The target was an anti-sigma factor antagonist from Actinomycetes.

Target sequence: MLGFIVESNPQDHELHWTAHPTSEGLIVQVFGQVDAHNEADWQRMLDESAVAVPEGSLLIVDCGSLDFMSCGALMALAKQAVDSRQRGVTVRLVITQPSICRVITECGMDDAVSAHPDLDSALNGGDPP

Starting minibinder: SLMKKLLFRIMKTEKKLYEYLSKYGDDPEIREVIYELQKIFDDLFRMVSDAESIEELKKIEKLLEEGEKDVKELEKLIKRKVN

The two are predicted to dock like this:
């Protein structure tokens, strides 16, 4: 995984991401929107990111620049967090959109998702505020 | 809350649509209906997650009911083609 921008889709309004190796693991920053039509790309990104992070490492998925996240995308994110955690990977998410935060709380997903308000919070490893 | 009820119904339906696509998506007629319903339920999810009042949620609930009827029609189509 390279330390510079890697885009899966050249259209800026469409789903794309960058991956940034760190000494503790990997930060993946996602942009655009996720809907039913690109949910397969979303799943592939999650799978590849998880494979790139060995046991004992930190994976941060920064969703703060997403315009929209479908129900399926949120469920896939939560499942990957749980699966990676069972493998001994620390997974933290940056989720800033109030609407998505409400969904997480209303649906009882707080335990599955370690949501942080910004990247600094996710890097420091504290409980979400 | 009404928001929680609508979200749960949407999530349940999205799961069903994904399972149907996985199992029956080789049939182009079924596949296209599933794609259209996925668009509808993505829109419903966005509307519920953005709603700021009970009045908005009640309007969305009526739209969700129509979407659920459309899923019932999809299920009838699947049953006809499988049987």
């Amino acid at each position: 995984m390279l330390g510079f921008i890697v885009e899966s889709n050249p259209q800026d309004h469409e789903l794309h991401w960058t991956a940034h190796p760190t000494s503790e693991g990997l930060i993946v920053q996602v942009f655009g929107q996720v809907d039913a039509h690109n949910e397969a790309d979303w799943q592939r990104m999650l799978d590849e990111s998880a494979v790139a992070v060995p046991e004992g490492s930190l994976l941060i998925v920064d969703c703060g620049s997403l315009d929209f996240m479908s129900c399926g995308a949120l469920m896939a994110l939560a499942k990957q967090a749980v699966d990676s955690r069972q493998r001994g990977v620390t997974v933290r998410l940056v989720i800033t959109q109030p609407s998505i935060c409400r969904v997480i709380t209303e649906c009882g997903m707080d335990d599955a998702v370690s949501a942080h308000p910004d990247l600094d919070s996710a890097l420091n490893g504290g409980d979400p505020p | 809350s009404l928001m929680k009820k609508l979200l749960f119904r949407i999530m349940k339906t999205e799961k069903k649509l994904y399972e149907y696509l996985s199992k029956y998506g080789d049939d182009p007629e079924i596949r296209e209906v599933i794609y259209e319903l996925q668009k509808i339920f993505d829109d419903l999810f966005r509307m519920v997650s953005d709603a700021e009042s009970i009045e908005e949620l009640k309007k969305i609930e009526k739209l969700l009911e129509e979407g659920e009827k459309d899923v019932k029609e999809l299920e009838k189509l699947i049953k006809r083609k499988v049987n």

All structures and binding outcomes here were computed, not measured.

## Trial 1: Glu14Val

With Glu14Val in the binder's first helix, interaction with the target was predicted to be strongly favoured. Glutamate had only grazed target Cys71, whereas valine nestled against Cys71 and Met75, a nonpolar patch that probably suits a compact hydrophobic side chain better than a charge. Binder Lys15 also reached Met75, and binder Tyr18 hydrogen-bonded to target Glu39. This variant became the parent sequence.

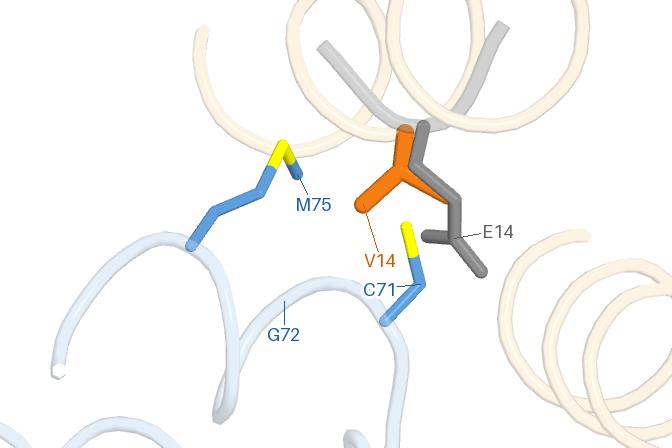
Glu14Val, with the old side chain gray, the new one orange, and target Cys71, Gly72 and Met75 blue. Only one of the repeated predictions is pictured each time, with dashes for its possible hydrogen bonds; the text follows the consensus of the predictions, so the two can differ.

## Trial 2: Asp42Tyr

Introduced into the second helix, Asp42Tyr was a large setback for predicted binding. Aspartate had hydrogen-bonded to the backbone of target Ala36, in a loop. The variant could not be placed reliably on the target, so there were no new contacts to interpret, and it was dropped.

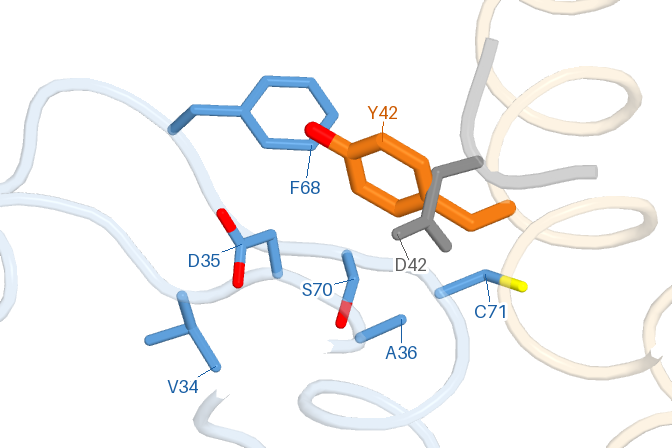
Asp42Tyr near target Asp35, Ala36, Phe68 and Ser70.

## Trial 3: Ser49Asp

Here Ser49Asp, further along the second helix, lowered computed binding and was not kept. Serine had touched target Ser99 and hydrogen-bonded through its own backbone to Arg102. Aspartate reached target Gln97 and hydrogen-bonded to Ser99, but the Arg102 bond disappeared and contacts along the first helix shifted. Accommodating a larger, charged group may have cost more than the new bonds returned.

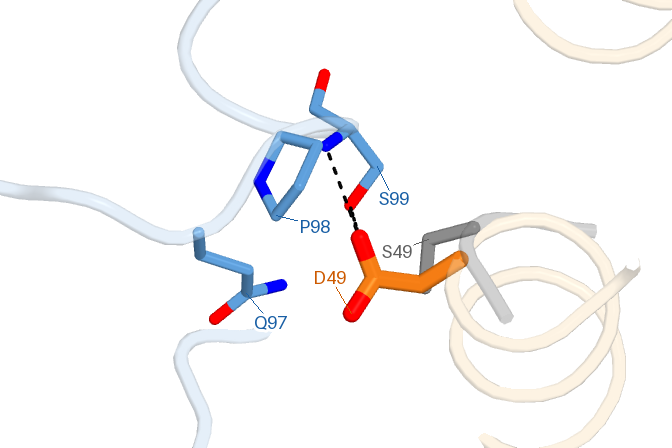
Ser49Asp beside target Gln97, Pro98 and Ser99, with the old binder overlaid on the new pose.

## Trial 4: Asp42Leu

The Asp42Leu variant was predicted to bind far less strongly than the parent sequence. Leucine is roughly aspartate's shape, but its side chain cannot hydrogen-bond to the backbone of target Ala36. That suggests polarity mattered here, although no trustworthy complex emerged to confirm it. Asp42 stayed.

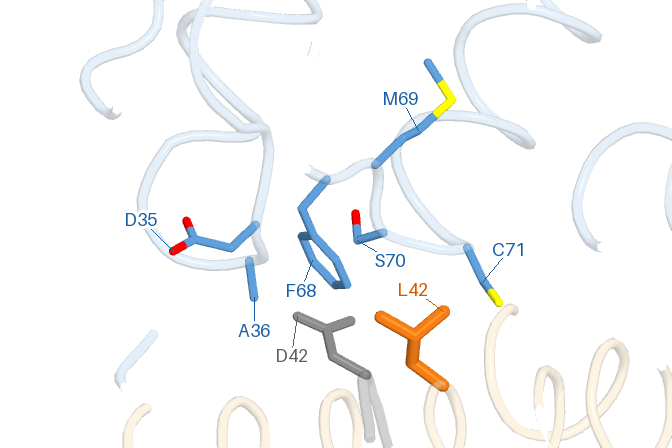
Asp42Leu with target Ala36, Phe68, Ser70 and Cys71.

## Trial 5: Tyr18Lys

In this binder, Tyr18Lys boosted modelled binding. Tyrosine on the first helix had leaned against target Glu39 and hydrogen-bonded to it, and lysine made a salt bridge there instead. Pairing the charges apparently outweighed both the approach of binder Asp42 to the like-charged Glu39 and the loss of contacts from binder Met3 and Lys15. Lys18 joined Val14 in the parent sequence.

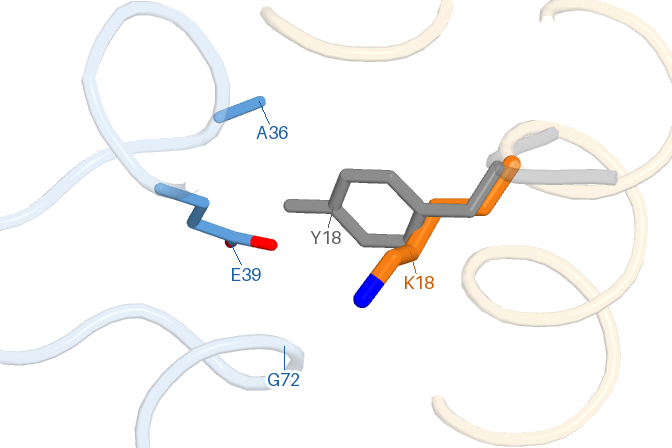
Tyr18Lys alongside target Ala36, Glu39 and Gly72.

## Trial 6: Leu7Ser

With Leu7Ser, interaction with the target was predicted to be disfavoured. Leucine, early in the first helix, had rested on Val103 and Cys107 of a target helix, and serine scarcely reached either. The short polar side chain presumably left that hydrophobic surface poorly covered. Leu7 was retained.

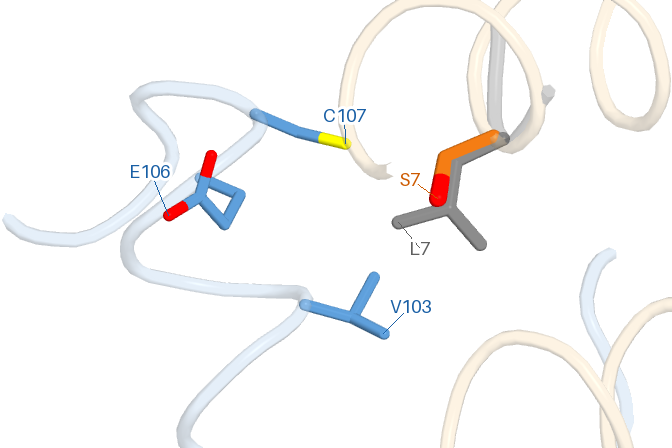
Leu7Ser opposite target Val103, Glu106 and Cys107.

## Trial 7: Gln38Trp

Placed in the second helix, Gln38Trp was a roughly neutral change for predicted binding. Tryptophan kept glutamine's contact with target Ala36 and added Glu39, while binder Met3, Lys15 and Tyr35 also gained contacts. However, binder Asp42 lost its hydrogen bond to Ala36, so gains and losses may have cancelled. The replacement was not carried forward.

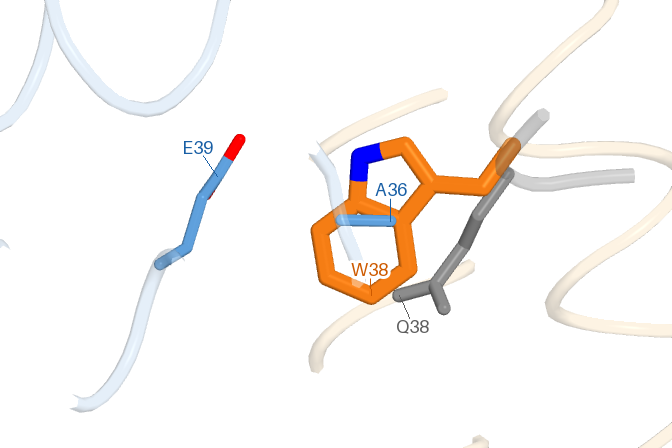
Gln38Trp next to target Ala36 and Glu39.

## Trial 8: Asp50Ala

Here Asp50Ala kept computed binding about steady. Aspartate on the second helix had hydrogen-bonded to target Ser99, whereas alanine only brushed Ser99 and Arg102. That bond seemingly contributed little, as is common where water can substitute for a partner. The parent sequence kept Asp50.

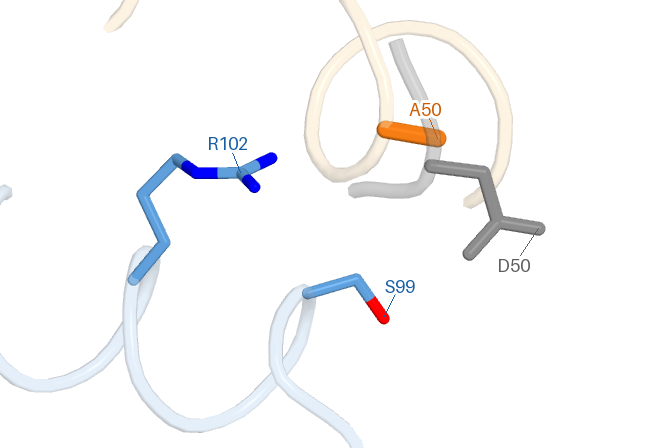
Asp50Ala near target Ser99 and Arg102.

## Trial 9: Ser49Tyr

The Ser49Tyr variant was expected to bind less strongly than the parent sequence and was set aside. Tyrosine preserved serine's backbone hydrogen bond to target Arg102, added one to Gln97, and lay against Ser99 and Ile100. Binder Asp50 lost its bond to Ser99, but removing that bond had been harmless in trial 8. The contacts therefore did not explain the decline, though crowding is plausible.

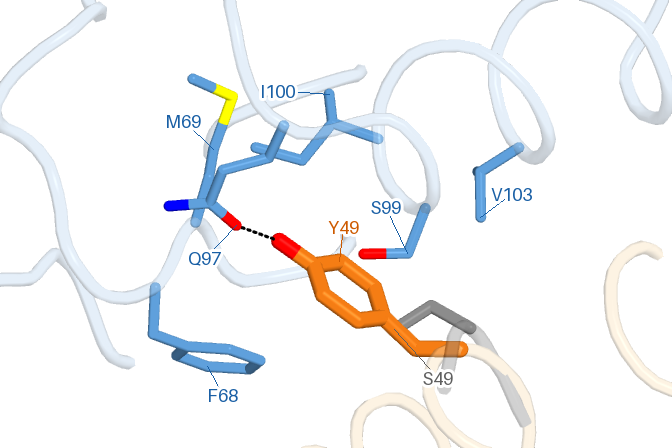
Ser49Tyr among target Gln97, Ser99, Ile100 and Val103.

## Trial 10: Ser49Phe

In this binder, Ser49Phe sharply reduced predicted binding. The ring met target Ser99, Ile100 and Val103, but the backbone hydrogen bond to Arg102 vanished, as did binder Asp50's bond to Ser99. Phenylalanine may have fared worse than tyrosine because it brought similar bulk without any polar compensation. Ser49 remained.

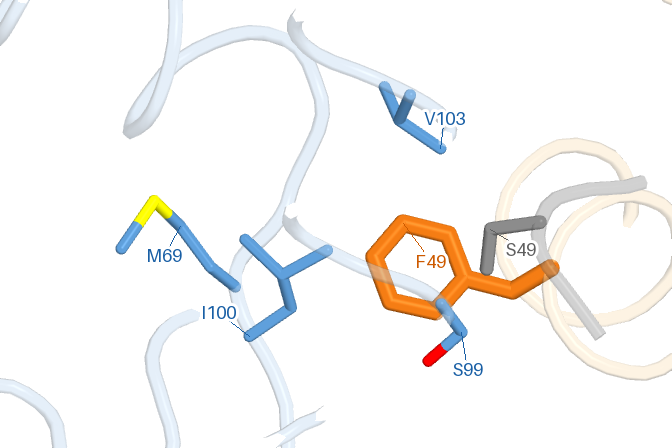
Ser49Phe with target Met69, Ser99, Ile100 and Val103.

## Trial 11: Val14Gln

Under Val14Gln, the modelled interaction was disfavoured. Glutamine maintained valine's contact with target Cys71 but lost Met75, while binder Met3 regained target Glu106. Both glutamate and glutamine had now trailed valine, supporting the idea that this patch prefers a nonpolar partner. Val14 was kept.

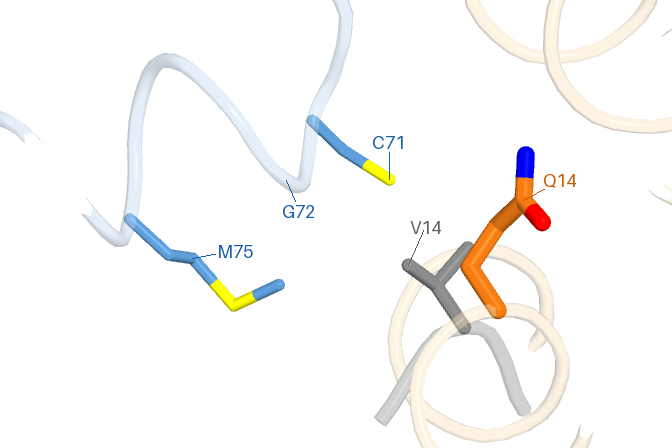
Val14Gln facing target Cys71, Gly72 and Met75.

## Trial 12: Asp42Leu

Introduced again, now alongside Lys18, Asp42Leu was a major setback for predicted binding. Aspartate sat near the negative charge of target Glu39, so removing it might have looked helpful. Yet it also supplied the hydrogen bond to the Ala36 backbone, and leucine again gave no dependable binding arrangement. The parent sequence stood.

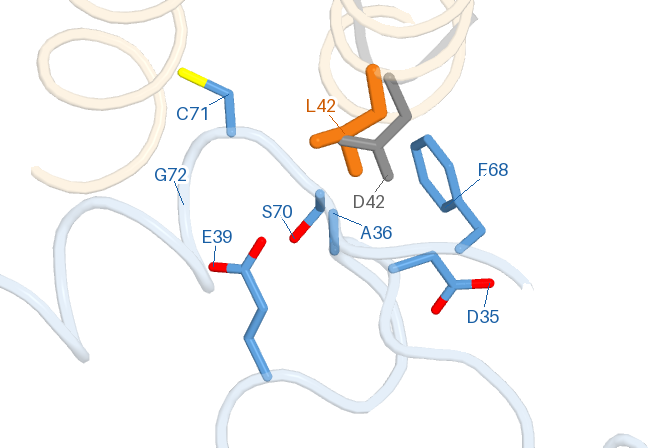
Asp42Leu overlaid on the earlier design's pose, near target Asp35, Ala36, Glu39 and Cys71.

## Trial 13: Asp42Tyr

Here Asp42Tyr, also retried with Lys18 present, greatly lowered computed binding and was discarded. Tyrosine contacted target Ala36, Glu39, Ser70 and Cys71, exchanging the bond to the Ala36 backbone for one to Glu39. Meanwhile, binder Gln38 lost Ala36 and binder Phe45 lost Ser70. Taken with leucine, this suggests the site needed a short polar group able to engage the target's backbone.

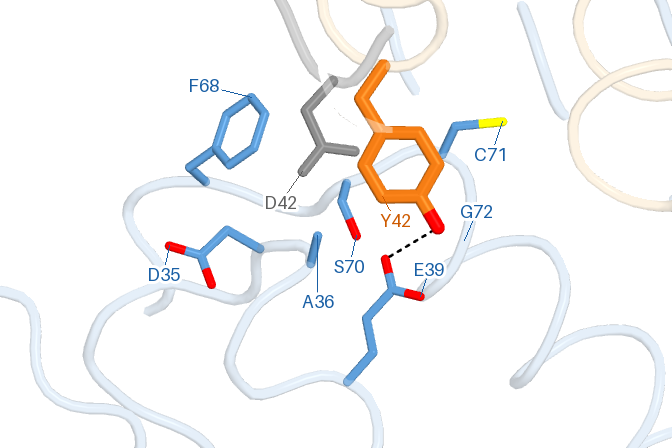
Asp42Tyr among target Ala36, Glu39, Ser70 and Cys71.

## Trial 14: Phe45Trp

The Phe45Trp variant was predicted to bind more strongly than the parent sequence. Phenylalanine on the second helix had covered target Ser70, Cys71 and Val103. Tryptophan kept these, extended to Phe68 and hydrogen-bonded to the Met69 backbone, so its broader ring and indole NH may both have helped. Binder Met3, Leu7 and Lys15 gained contacts too, although Asp50 lost its bond to target Ser99. Trp45 was carried forward.

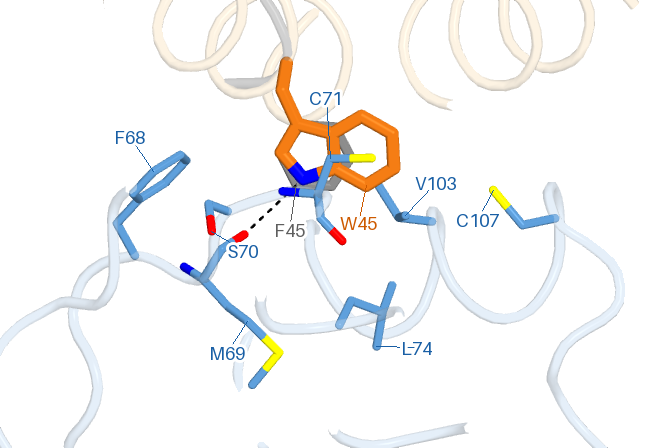
Phe45Trp with target Phe68, Met69, Ser70, Cys71 and Val103.

## Trial 15: Lys15Arg

In this binder, Lys15Arg did not appreciably alter modelled binding. Both long, positive side chains lay against target Met75 from the first helix, and no other contact changed. Arginine's guanidinium group apparently found nothing extra to do, and Lys15 stayed.

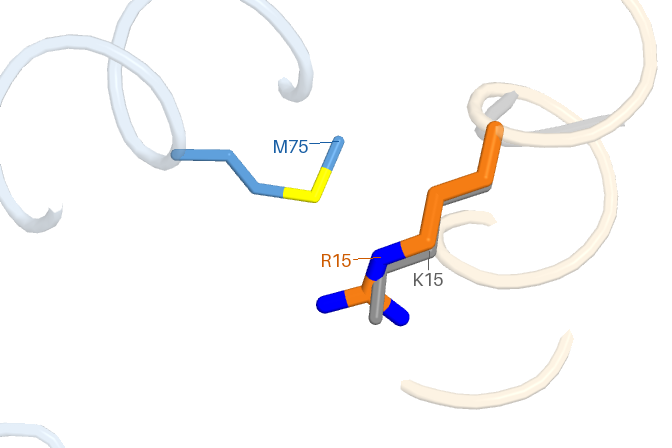
Lys15Arg beside target Met75.

## Trial 16: Arg46Tyr

With Arg46Tyr in the second helix, interaction was predicted to be favoured, and the replacement was kept. Arginine had touched only target Phe68. Tyrosine also reached Ser99 and Ile100 and hydrogen-bonded to the Met69 backbone, probably helping by bridging a target loop and helix. Elsewhere, binder Tyr35 met target Ala36 and His37 and binder Asp42 met Phe68, while binder Ser1 and Lys15 lost contacts.

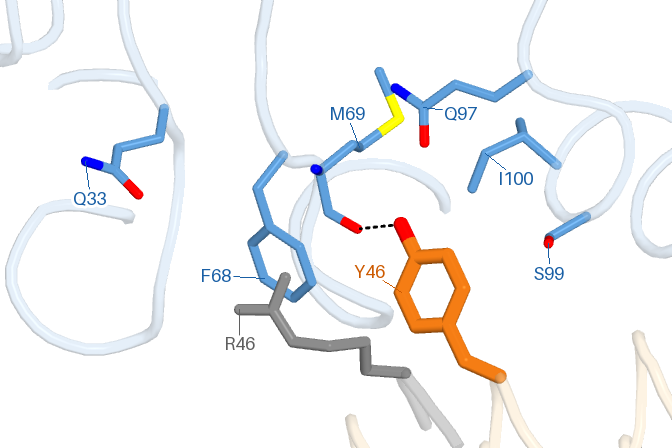
Arg46Tyr near target Phe68, Met69, Ser99 and Ile100.

## What the predictions favour

The best design carried Glu14Val/Tyr18Lys/Phe45Trp/Arg46Tyr. It had a confidently modelled interface and was predicted to bind far better than the start.

Final sequence: SLMKKLLFRIMKTVKKLKEYLSKYGDDPEIREVIYELQKIFDDLWYMVSDAESIEELKKIEKLLEEGEKDVKELEKLIKRKVN

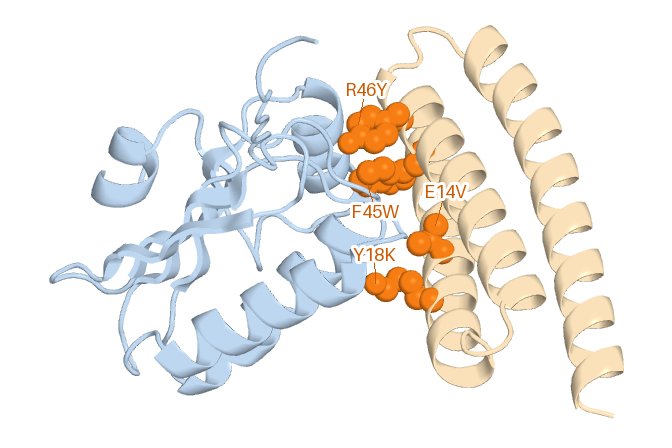
The final complex, with the target pale blue, the binder pale orange and side chains differing from the start as orange spheres.

The predictions favour hydrophobic side chains along the binder's first helix: Leu7 against target Val103 and Cys107, and Val14, with the untested Met11, against Cys71 and Met75. They also favour a positive charge at binder position 18, opposite target Glu39.

On the second helix, they favour large aromatics with polar groups at positions 45 and 46, spanning the target's Phe68 to Cys71 loop and the helix bearing Ile100 and Val103. Position 42 did best as aspartate and position 49 as a small serine. Overall fit may matter more than any particular hydrogen bond: in the final model, Tyr46 rather than Trp45 bonded to target Met69, and Asp42 bonded to the backbone of target Cys71 instead of Ala36.

Binder positions 15, 38 and 50 each tolerated the replacement tried. The predictions argue against polar residues at 7 and 14, leucine or tyrosine at 42, and acidic or aromatic residues at 49, even where a larger side chain touches more of the target.